Side-chain swaps in a minibinder for a bacterial PTS transporter subunit IIB

The target was a bacterial PTS transporter subunit IIB.

Target sequence: MEGIIHIRIDDRLIHGQVATQWTNDLGATRIMAINDEVATNPTLKTVLRMAAPPNVSTSIITRETAVTNIKAGKYTGQKVLVVVKSPFDILYLIDQGLDIKTVNVGNMSARENTEHLRPTISVTPEEKEAFKELLDKGVEITTILVPSAPKSYLKDSLA

Starting binder sequence: SEEAELRRLMAEYGLPPSKFPFALRALRELQELNGRADPHAQIVRLVKILARDASGAFAGDDRDRQ

Structure prediction before any mutation:
Amino acid sequence: MEGIIHIRIDDRLIHGQVATQWTNDLGATRIMAINDEVATNPTLKTVLRMAAPPNVSTSIITRETAVTNIKAGKYTGQKVLVVVKSPFDILYLIDQGLDIKTVNVGNMSARENTEHLRPTISVTPEEKEAFKELLDKGVEITTILVPSAPKSYLKDSLA
Amino acid sequence: SEEAELRRLMAEYGLPPSKFPFALRALRELQELNGRADPHAQIVRLVKILARDASGAFAGDDRDRQ
Repeated sequence: MEGIIHIRIDDRLIHGQVATQWTNDLGATRIMAINDEVATNPTLKTVLRMAAPPNVSTSIITRETAVTNIKAGKYTGQKVLVVVKSPFDILYLIDQGLDIKTVNVGNMSARENTEHLRPTISVTPEEKEAFKELLDKGVEITTILVPSAPKSYLKDSLA
Repeated sequence: SEEAELRRLMAEYGLPPSKFPFALRALRELQELNGRADPHAQIVRLVKILARDASGAFAGDDRDRQ
């Protein structure tokens, strides 16, 4: 996956100070928000472009477009931060043939039928199973909210 | 008001008045996401993004098989 330097799960995709801190720490030149609903909503796309730092390019695209573009090598030579809302999106990308080895989980808000795994990470039973499937596929899952935070792993919260 | 400033800056950047309801919706949704600490800066950034979008600056980022 030429150009992809970090993959993060964040249920608000691109937001505030957290997105800025990660782009600065990574030296990212592009934020790619992959979400089928958002990519087809002009208002939400504009909001996400506003939320990104002004010196960082944005891609607000569907899962199918992301797979097509990444496989074509479109982002070769770039430093792309990928953001998705859920582990289901990561499973989809892997199923479509993307070689994803590491994912960072930042924010997953408390919702109906969720359990807290960490202070900023709440999951439904289905999301929990999706994370276990990712781990079974050999994906390393970190739980680092901001770049200065101590490194931690989602597997340690699943017991 | 933030609405009056948004209308004024949209006109300054050549954006049509028919885009105002869309622009206002985007501003309010951003403010729900990020807060309203600096609404003037938010409005300026919104108008610049909308002007870039109208010029086709984002078309290559979002299209399949670019």

All structures and binding effects described here were inferred by computation, and none was measured.

Trial 1 made the swap L50H in helix 3 of the starting binder, the initial parent (the best design so far). That binder could not be placed reliably on the target, so the contacts of its Leu50 were unknown. The variant was predicted to bind worse and was dropped. Its placement was also uncertain, leaving no contacts to explain the cost of this more polar side chain.

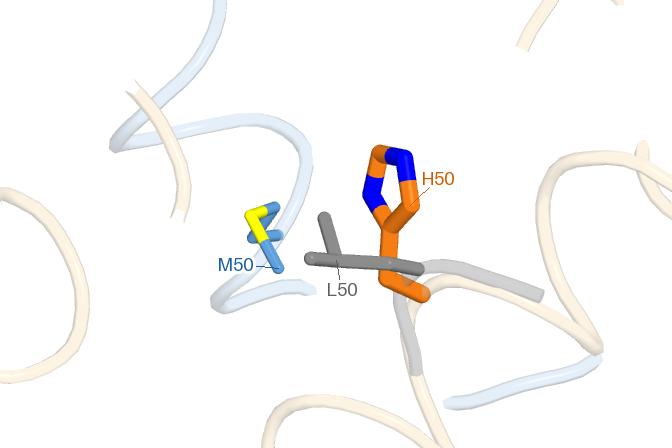
L50H near target Met50, with the parent overlaid on the variant's pose, the old side chain in gray, the new one in orange and the target residue in blue. Each close-up shows one of several predicted models, with close polar atoms joined by dashes; the text goes by what most predictions agree on, which may be fewer bonds.

Trial 2, N34E+R65D, put acidic residues in helices 2 and 4, where binder Asn34 and Arg65 had no assignable partners. The predicted effect was negative, and the parent was retained. No dependable pose emerged, and the roles of the two swaps could not be separated.

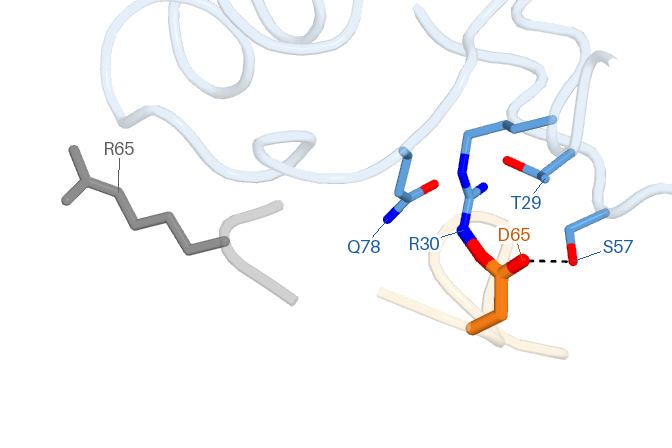
R65D with target Thr29, Arg30, Ser57 and Gln78, the parent overlaid on the variant's pose.

In trial 3, D62S removed the charge of binder Asp62 in helix 4, whose contacts were likewise undefined. Predicted binding was about the same, and the swap was not kept. Ser62 made no consistent contact with the target, in keeping with a neutral result.

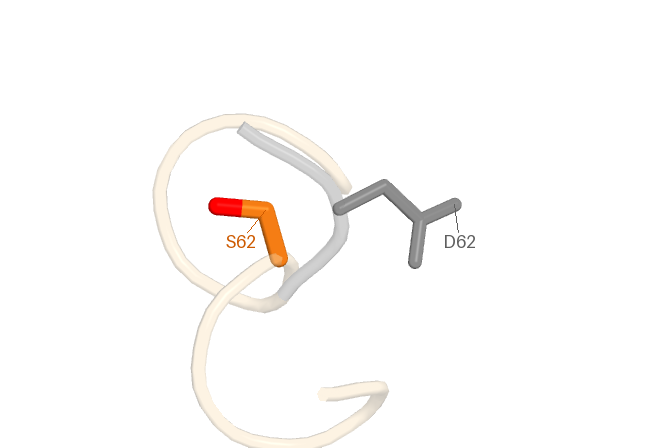
D62S, with the parent overlaid on the variant's pose and no target residue close enough to draw.

Trial 4, A26L+R45E, enlarged binder Ala26 in helix 2 and reversed the charge of Arg45 in helix 3. Neither had established contacts in the parent. The pair was predicted to be damaging and was discarded. The binding mode remained unresolved, so the added bulk, the charge reversal or both could have been responsible.

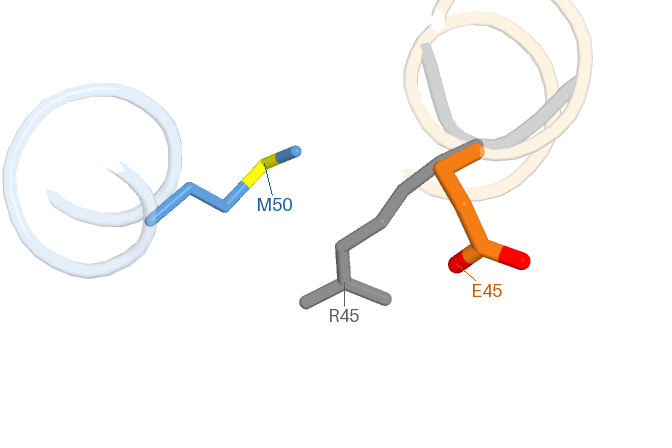
R45E near target Met50, with the parent superposed on the variant's pose.

Trial 5 changed the helix 2 neighbors Leu33 and Asn34, both without known partners, through L33V+N34Y. The swaps were predicted to be tolerated, with no gain, and the parent stayed. Binder Val33 found no steady partner, whereas Tyr34 hydrogen-bonded to the backbone of target Ile14 and lay against His15 and Ala51. An aromatic ring could thus reach this patch, although its contacts brought no predicted advantage in this combination.

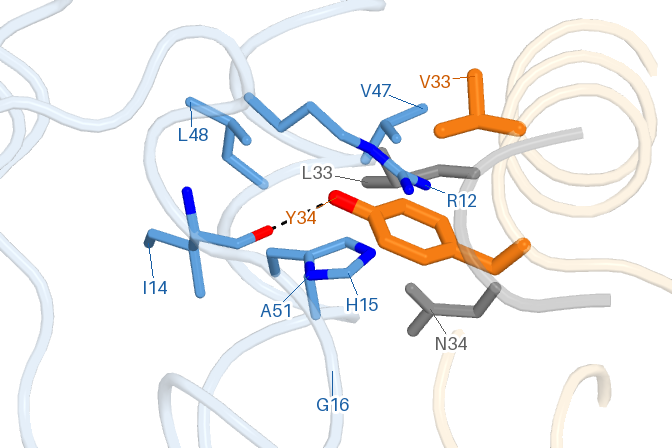
L33V+N34Y with target Arg12, Ile14, His15, Gly16, Val47, Leu48 and Ala51.

In trial 6, L50T+Q66D placed threonine in helix 3 and aspartate at the binder's C-terminus. What Leu50 and Gln66 touched in the parent could not be determined. Predicted binding was weaker, and both swaps were dropped. The variant had no reliable pose. The result echoed L50H, but a contribution from Q66D could not be excluded.

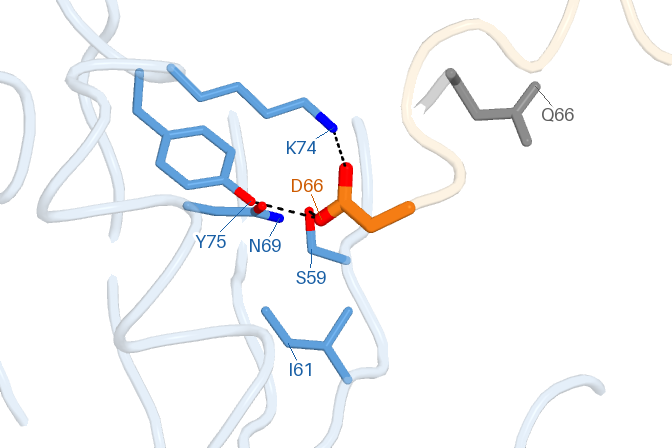
Q66D with target Ser59, Ile61, Asn69, Lys74 and Tyr75, the parent overlaid on the variant's pose.

Trial 7, I49V, trimmed one carbon from binder Ile49 in helix 3, another residue with undefined contacts. Predicted binding hardly changed, and isoleucine was retained. This conservative swap left the binder's position on the target uncertain.

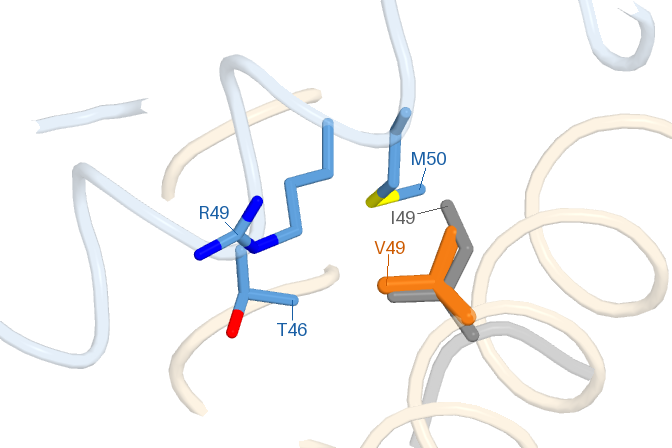
I49V beside target Thr46, Arg49 and Met50.

Trial 8, L30Y, introduced an aromatic ring in helix 2, where binder Leu30 had no assignable contacts. The variant was predicted to bind far better and became the parent. Tyr30 packed against Val47, Met50 and Ala51, which form a nonpolar patch on a target helix. The longer, flatter side chain probably covered this patch more fully than leucine could, helping the binder settle into a defined pose.

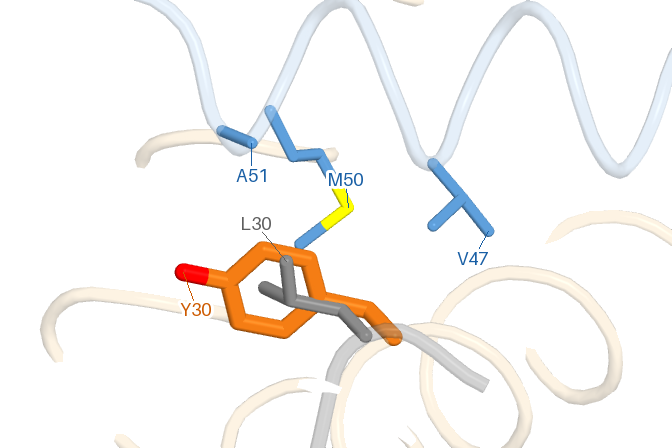
L30Y beside target Val47, Met50 and Ala51.

In trial 9, R65L replaced binder Arg65 in helix 4, which had no persistent target contact in the new parent. The predicted effect was neutral, and the swap was not adopted. Leu65 only grazed target Ser57, suggesting that neither side chain contributed much there.

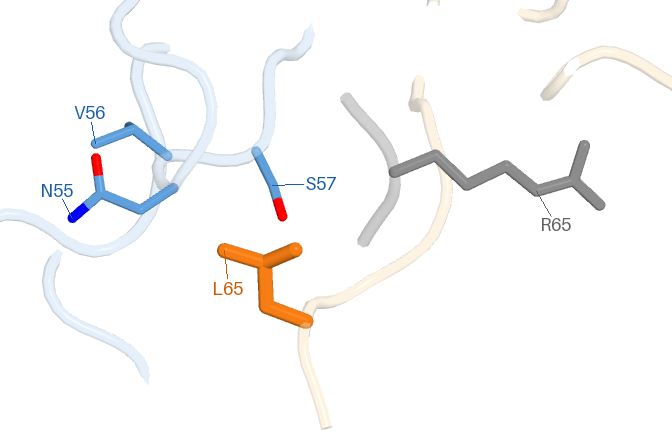
R65L with target Asn55, Val56 and Ser57, the parent superposed on the variant's pose.

Trial 10, R63D, reversed the charge of binder Arg63, a helix 4 residue that brushed target Thr58. Predicted binding stayed level, so the parent was kept. Asp63 formed a salt bridge with target Lys74, hydrogen-bonded to Ser59 and Tyr75, and rested against Tyr75, while binder Asp62 lost its packing with target Ser59. The new polar interactions may only have repaid the cost of stripping water from the groups involved.

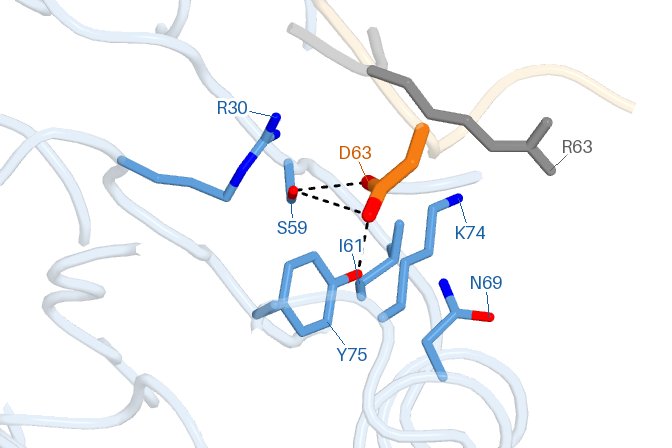
R63D among target Arg30, Ser59, Ile61, Asn69, Lys74 and Tyr75.

Trial 11, R45L+D53T, removed two charges from helix 3. Binder Arg45 had hydrogen-bonded to the backbone of target Arg49 and Ala52 and packed against Met50 and Pro54, while binder Asp53 had formed a salt bridge with target Arg49. The variant was predicted to bind worse and was set aside. In a shifted pose, Leu45 kept only the packing with target Met50, and Thr53 had no regular partner. Loss of the polar links was a likely cause, although neither swap was tested alone.

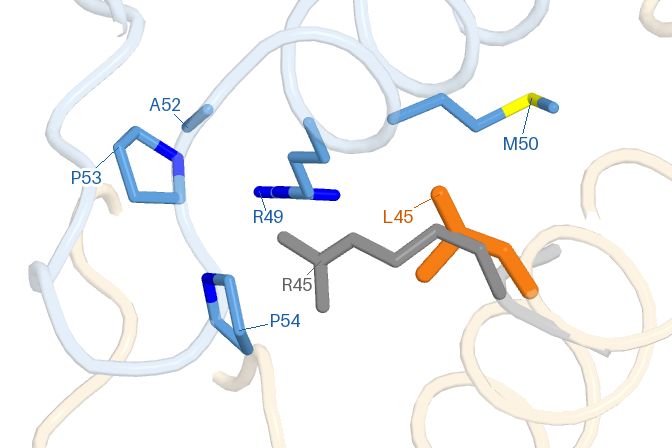
R45L with target Arg49, Met50, Ala52, Pro53 and Pro54.

Trial 12 combined F22I+D62L. Binder Phe22 in helix 2 had covered target Pro42, Thr43 and Thr46, and Asp62 in helix 4 had leaned on target Ser59. The predicted effect was strongly negative, and the parent stood. Ile22 scarcely reached target Thr43, Leu62 had no steady contact, and binder Glu29 lost its packing with Thr43. The pose shifted, giving binder Asp64 a backbone hydrogen bond to target Arg30 but pressing binder Arg65 against the similarly charged target Arg49. Lost aromatic packing and charge repulsion may both have contributed.

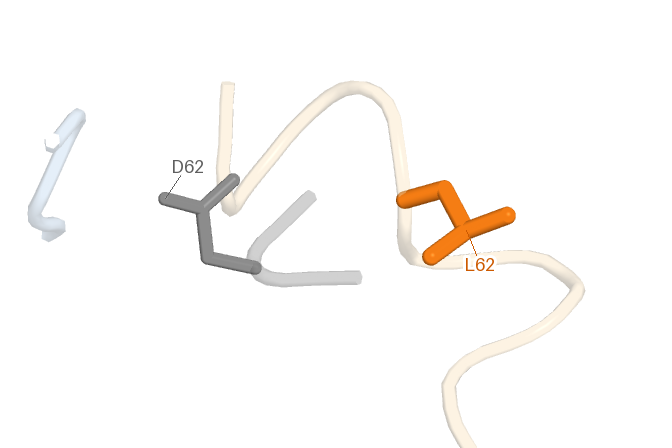
D62L, with the parent superposed on the variant's pose and no target residue within drawing range.

In trial 13, L50I exchanged binder Leu50 in helix 3, which lightly touched target Thr46, for its isomer. The swap was predicted to be damaging and was rejected. Ile50 had no consistent target contact, and binder Glu29 no longer packed against target Thr43. Since the histidine and threonine variants had also fared worse, leucine may have supported the binder's own helical packing in a way that its marginal target contact did not reveal.

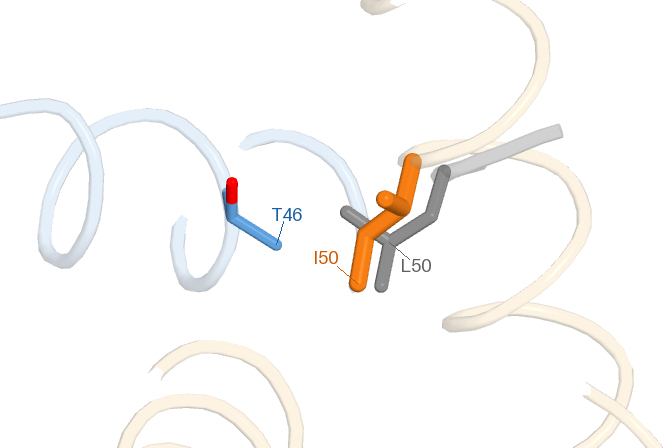
L50I beside target Thr46.

Trial 14, Q66W, put a large aromatic residue at the C-terminus, where binder Gln66 had no stable target contact. It was predicted to be tolerated without benefit and was not carried forward. The pose moved, but Trp66 also stayed unengaged, so its extra surface apparently went unused.

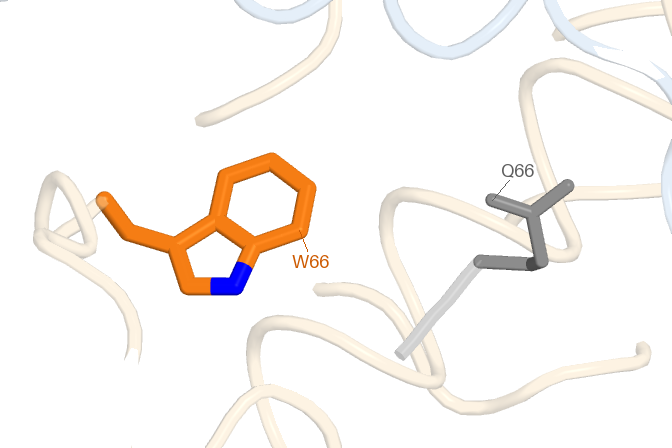
Q66W, with the parent overlaid on the variant's pose and no target residue near enough to show.

Trial 15 tested R25N+A59Q. Binder Arg25 in helix 2 had packed against target Thr43, whereas Ala59 in helix 3 had no regular partner. Predicted binding was essentially unchanged, and the parent remained. Asn25 only skimmed Thr43, and Gln59 did not engage the target, suggesting that the arginine's packing was of minor importance.

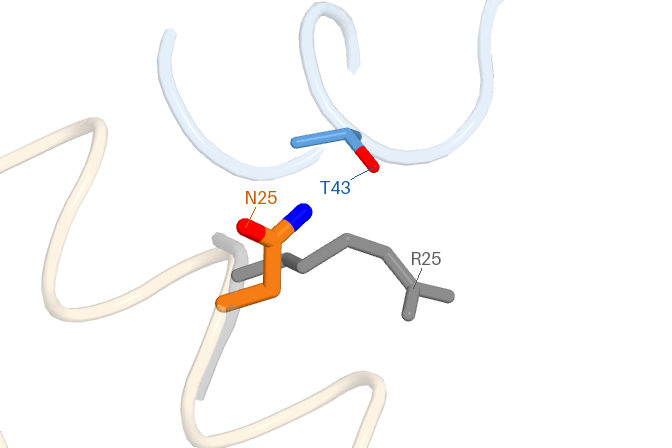
R25N beside target Thr43.

In trial 16, Q42Y+Q66Y replaced binder Gln42 in helix 3, which just reached target Met50, and the unengaged terminal Gln66. Predicted binding was much weaker, and the pair was discarded. Tyr42 packed against target Met50, and Tyr66 grazed target Ala39 and Lys45. Binder Asp61 gained a salt bridge with target Lys74, while binder Asp62 lost its packing with target Ser59. These contacts did not explain so large a decline. Crowding around Met50 was one possibility, but Q42Y was not tested separately.

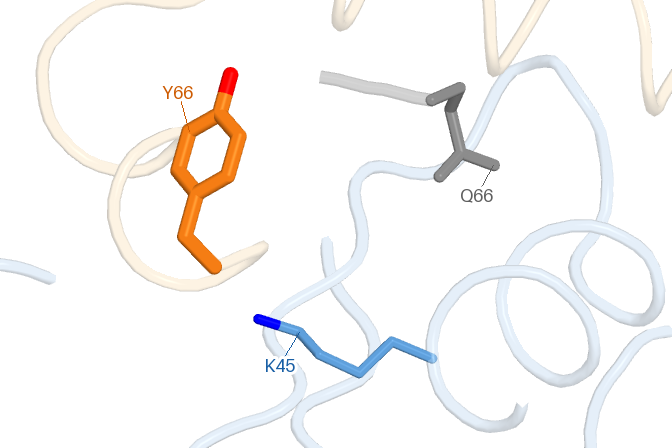
Q66Y near target Lys45, with the parent superposed on the variant's pose.

Trial 17 paired N34F+D61S. Binder Asn34 in helix 2 had made glancing contact with target Arg12 and His15, as had Asp61 in helix 4 with target Arg49. The pair was predicted to be advantageous, and the variant became the parent. In a shifted pose, Phe34 packed against target His15 and Ala51, Ser61 had no steady contact, and binder Asp62 no longer rested on target Ser59. The ring plausibly extended the nonpolar surface of binder Tyr30, one helical turn away, although D61S may also have contributed.

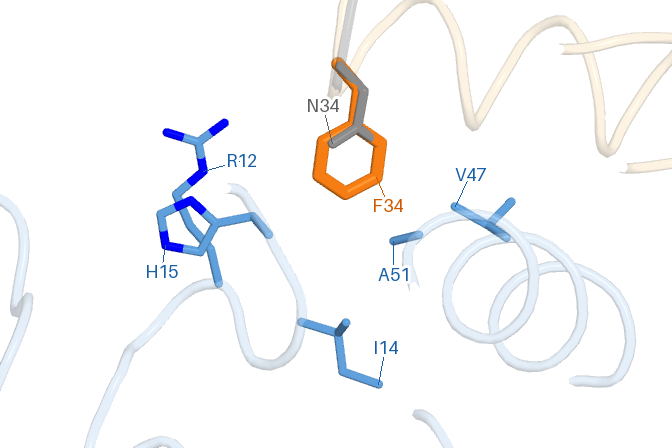
N34F with target Arg12, Ile14, His15, Val47 and Ala51.

Trial 18, Y30V, placed a small branched residue in helix 2, where binder Tyr30 had covered target Val47, Met50 and Ala51. The variant was predicted to bind far worse, so tyrosine was kept. Val30 still met Val47 and Met50 but no longer reached Ala51. Binder Phe22 and Phe34 also lost their packing with target Thr46 and His15, respectively. Together with the leucine comparison, this suggested that the large ring helped seat helix 2 along its length.

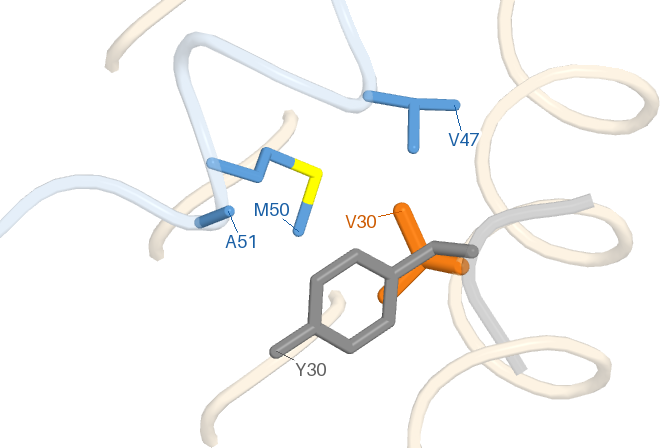
Y30V beside target Val47, Met50 and Ala51.

The best design overall was the trial 17 variant, carrying L30Y+N34F+D61S. It was predicted to bind far better than the starting binder, and its interface was modelled with confidence.

Final binder sequence: SEEAELRRLMAEYGLPPSKFPFALRALREYQELFGRADPHAQIVRLVKILARDASGAFAGSDRDRQ

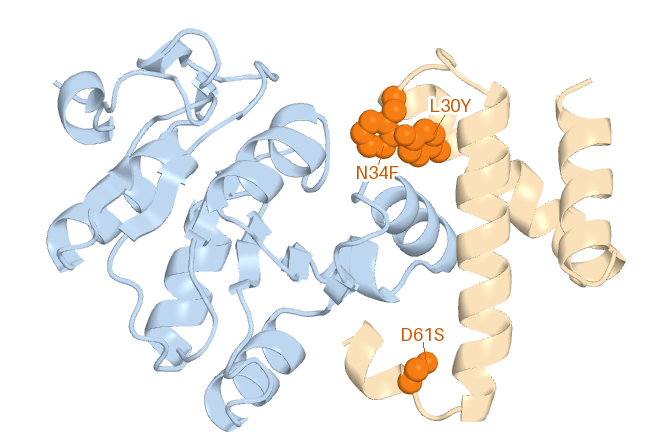
The whole final complex, with the target in pale blue, the binder in pale orange and the side chains changed by L30Y+N34F+D61S as orange spheres.

Overall, the predictions favored aromatic side chains along binder helix 2, facing the target stretch from Pro42 to Ala51. The clearest preference was for Tyr30 over target Val47, Met50 and Ala51. Binder Phe22, against target Pro42, Thr43 and Thr46, and binder Phe34, against target His15 and Ala51, were also favored, though only on the evidence of paired swaps. Binder Arg25 and Glu29 added packing with target Thr43, and binder Ala26 with target Thr46.

In helix 3, the predictions favored keeping Leu50 and, less directly, Arg45, whose long side chain could lie against target Met50 and Pro54 while hydrogen-bonding to the backbone of Arg49 and Ala52. The binder's nonpolar Leu46 and Ile49 completed the packing around target Met50. Backbone hydrogen bonds also joined binder Leu33 to target Arg12, binder Asp64 to target Arg30, and binder Gln66 to target Ser59, Asn69 and Tyr75. Single swaps in helix 4 and the tail, however, made little predicted difference, even when they added a salt bridge.

The predictions disfavored smaller aliphatic residues at binder position 30 and every tested replacement of Leu50. With the caution due to paired swaps, they also argued against removing the Phe22 ring, giving up the polar links of Arg45 and Asp53, or placing a bulky ring at binder position 42.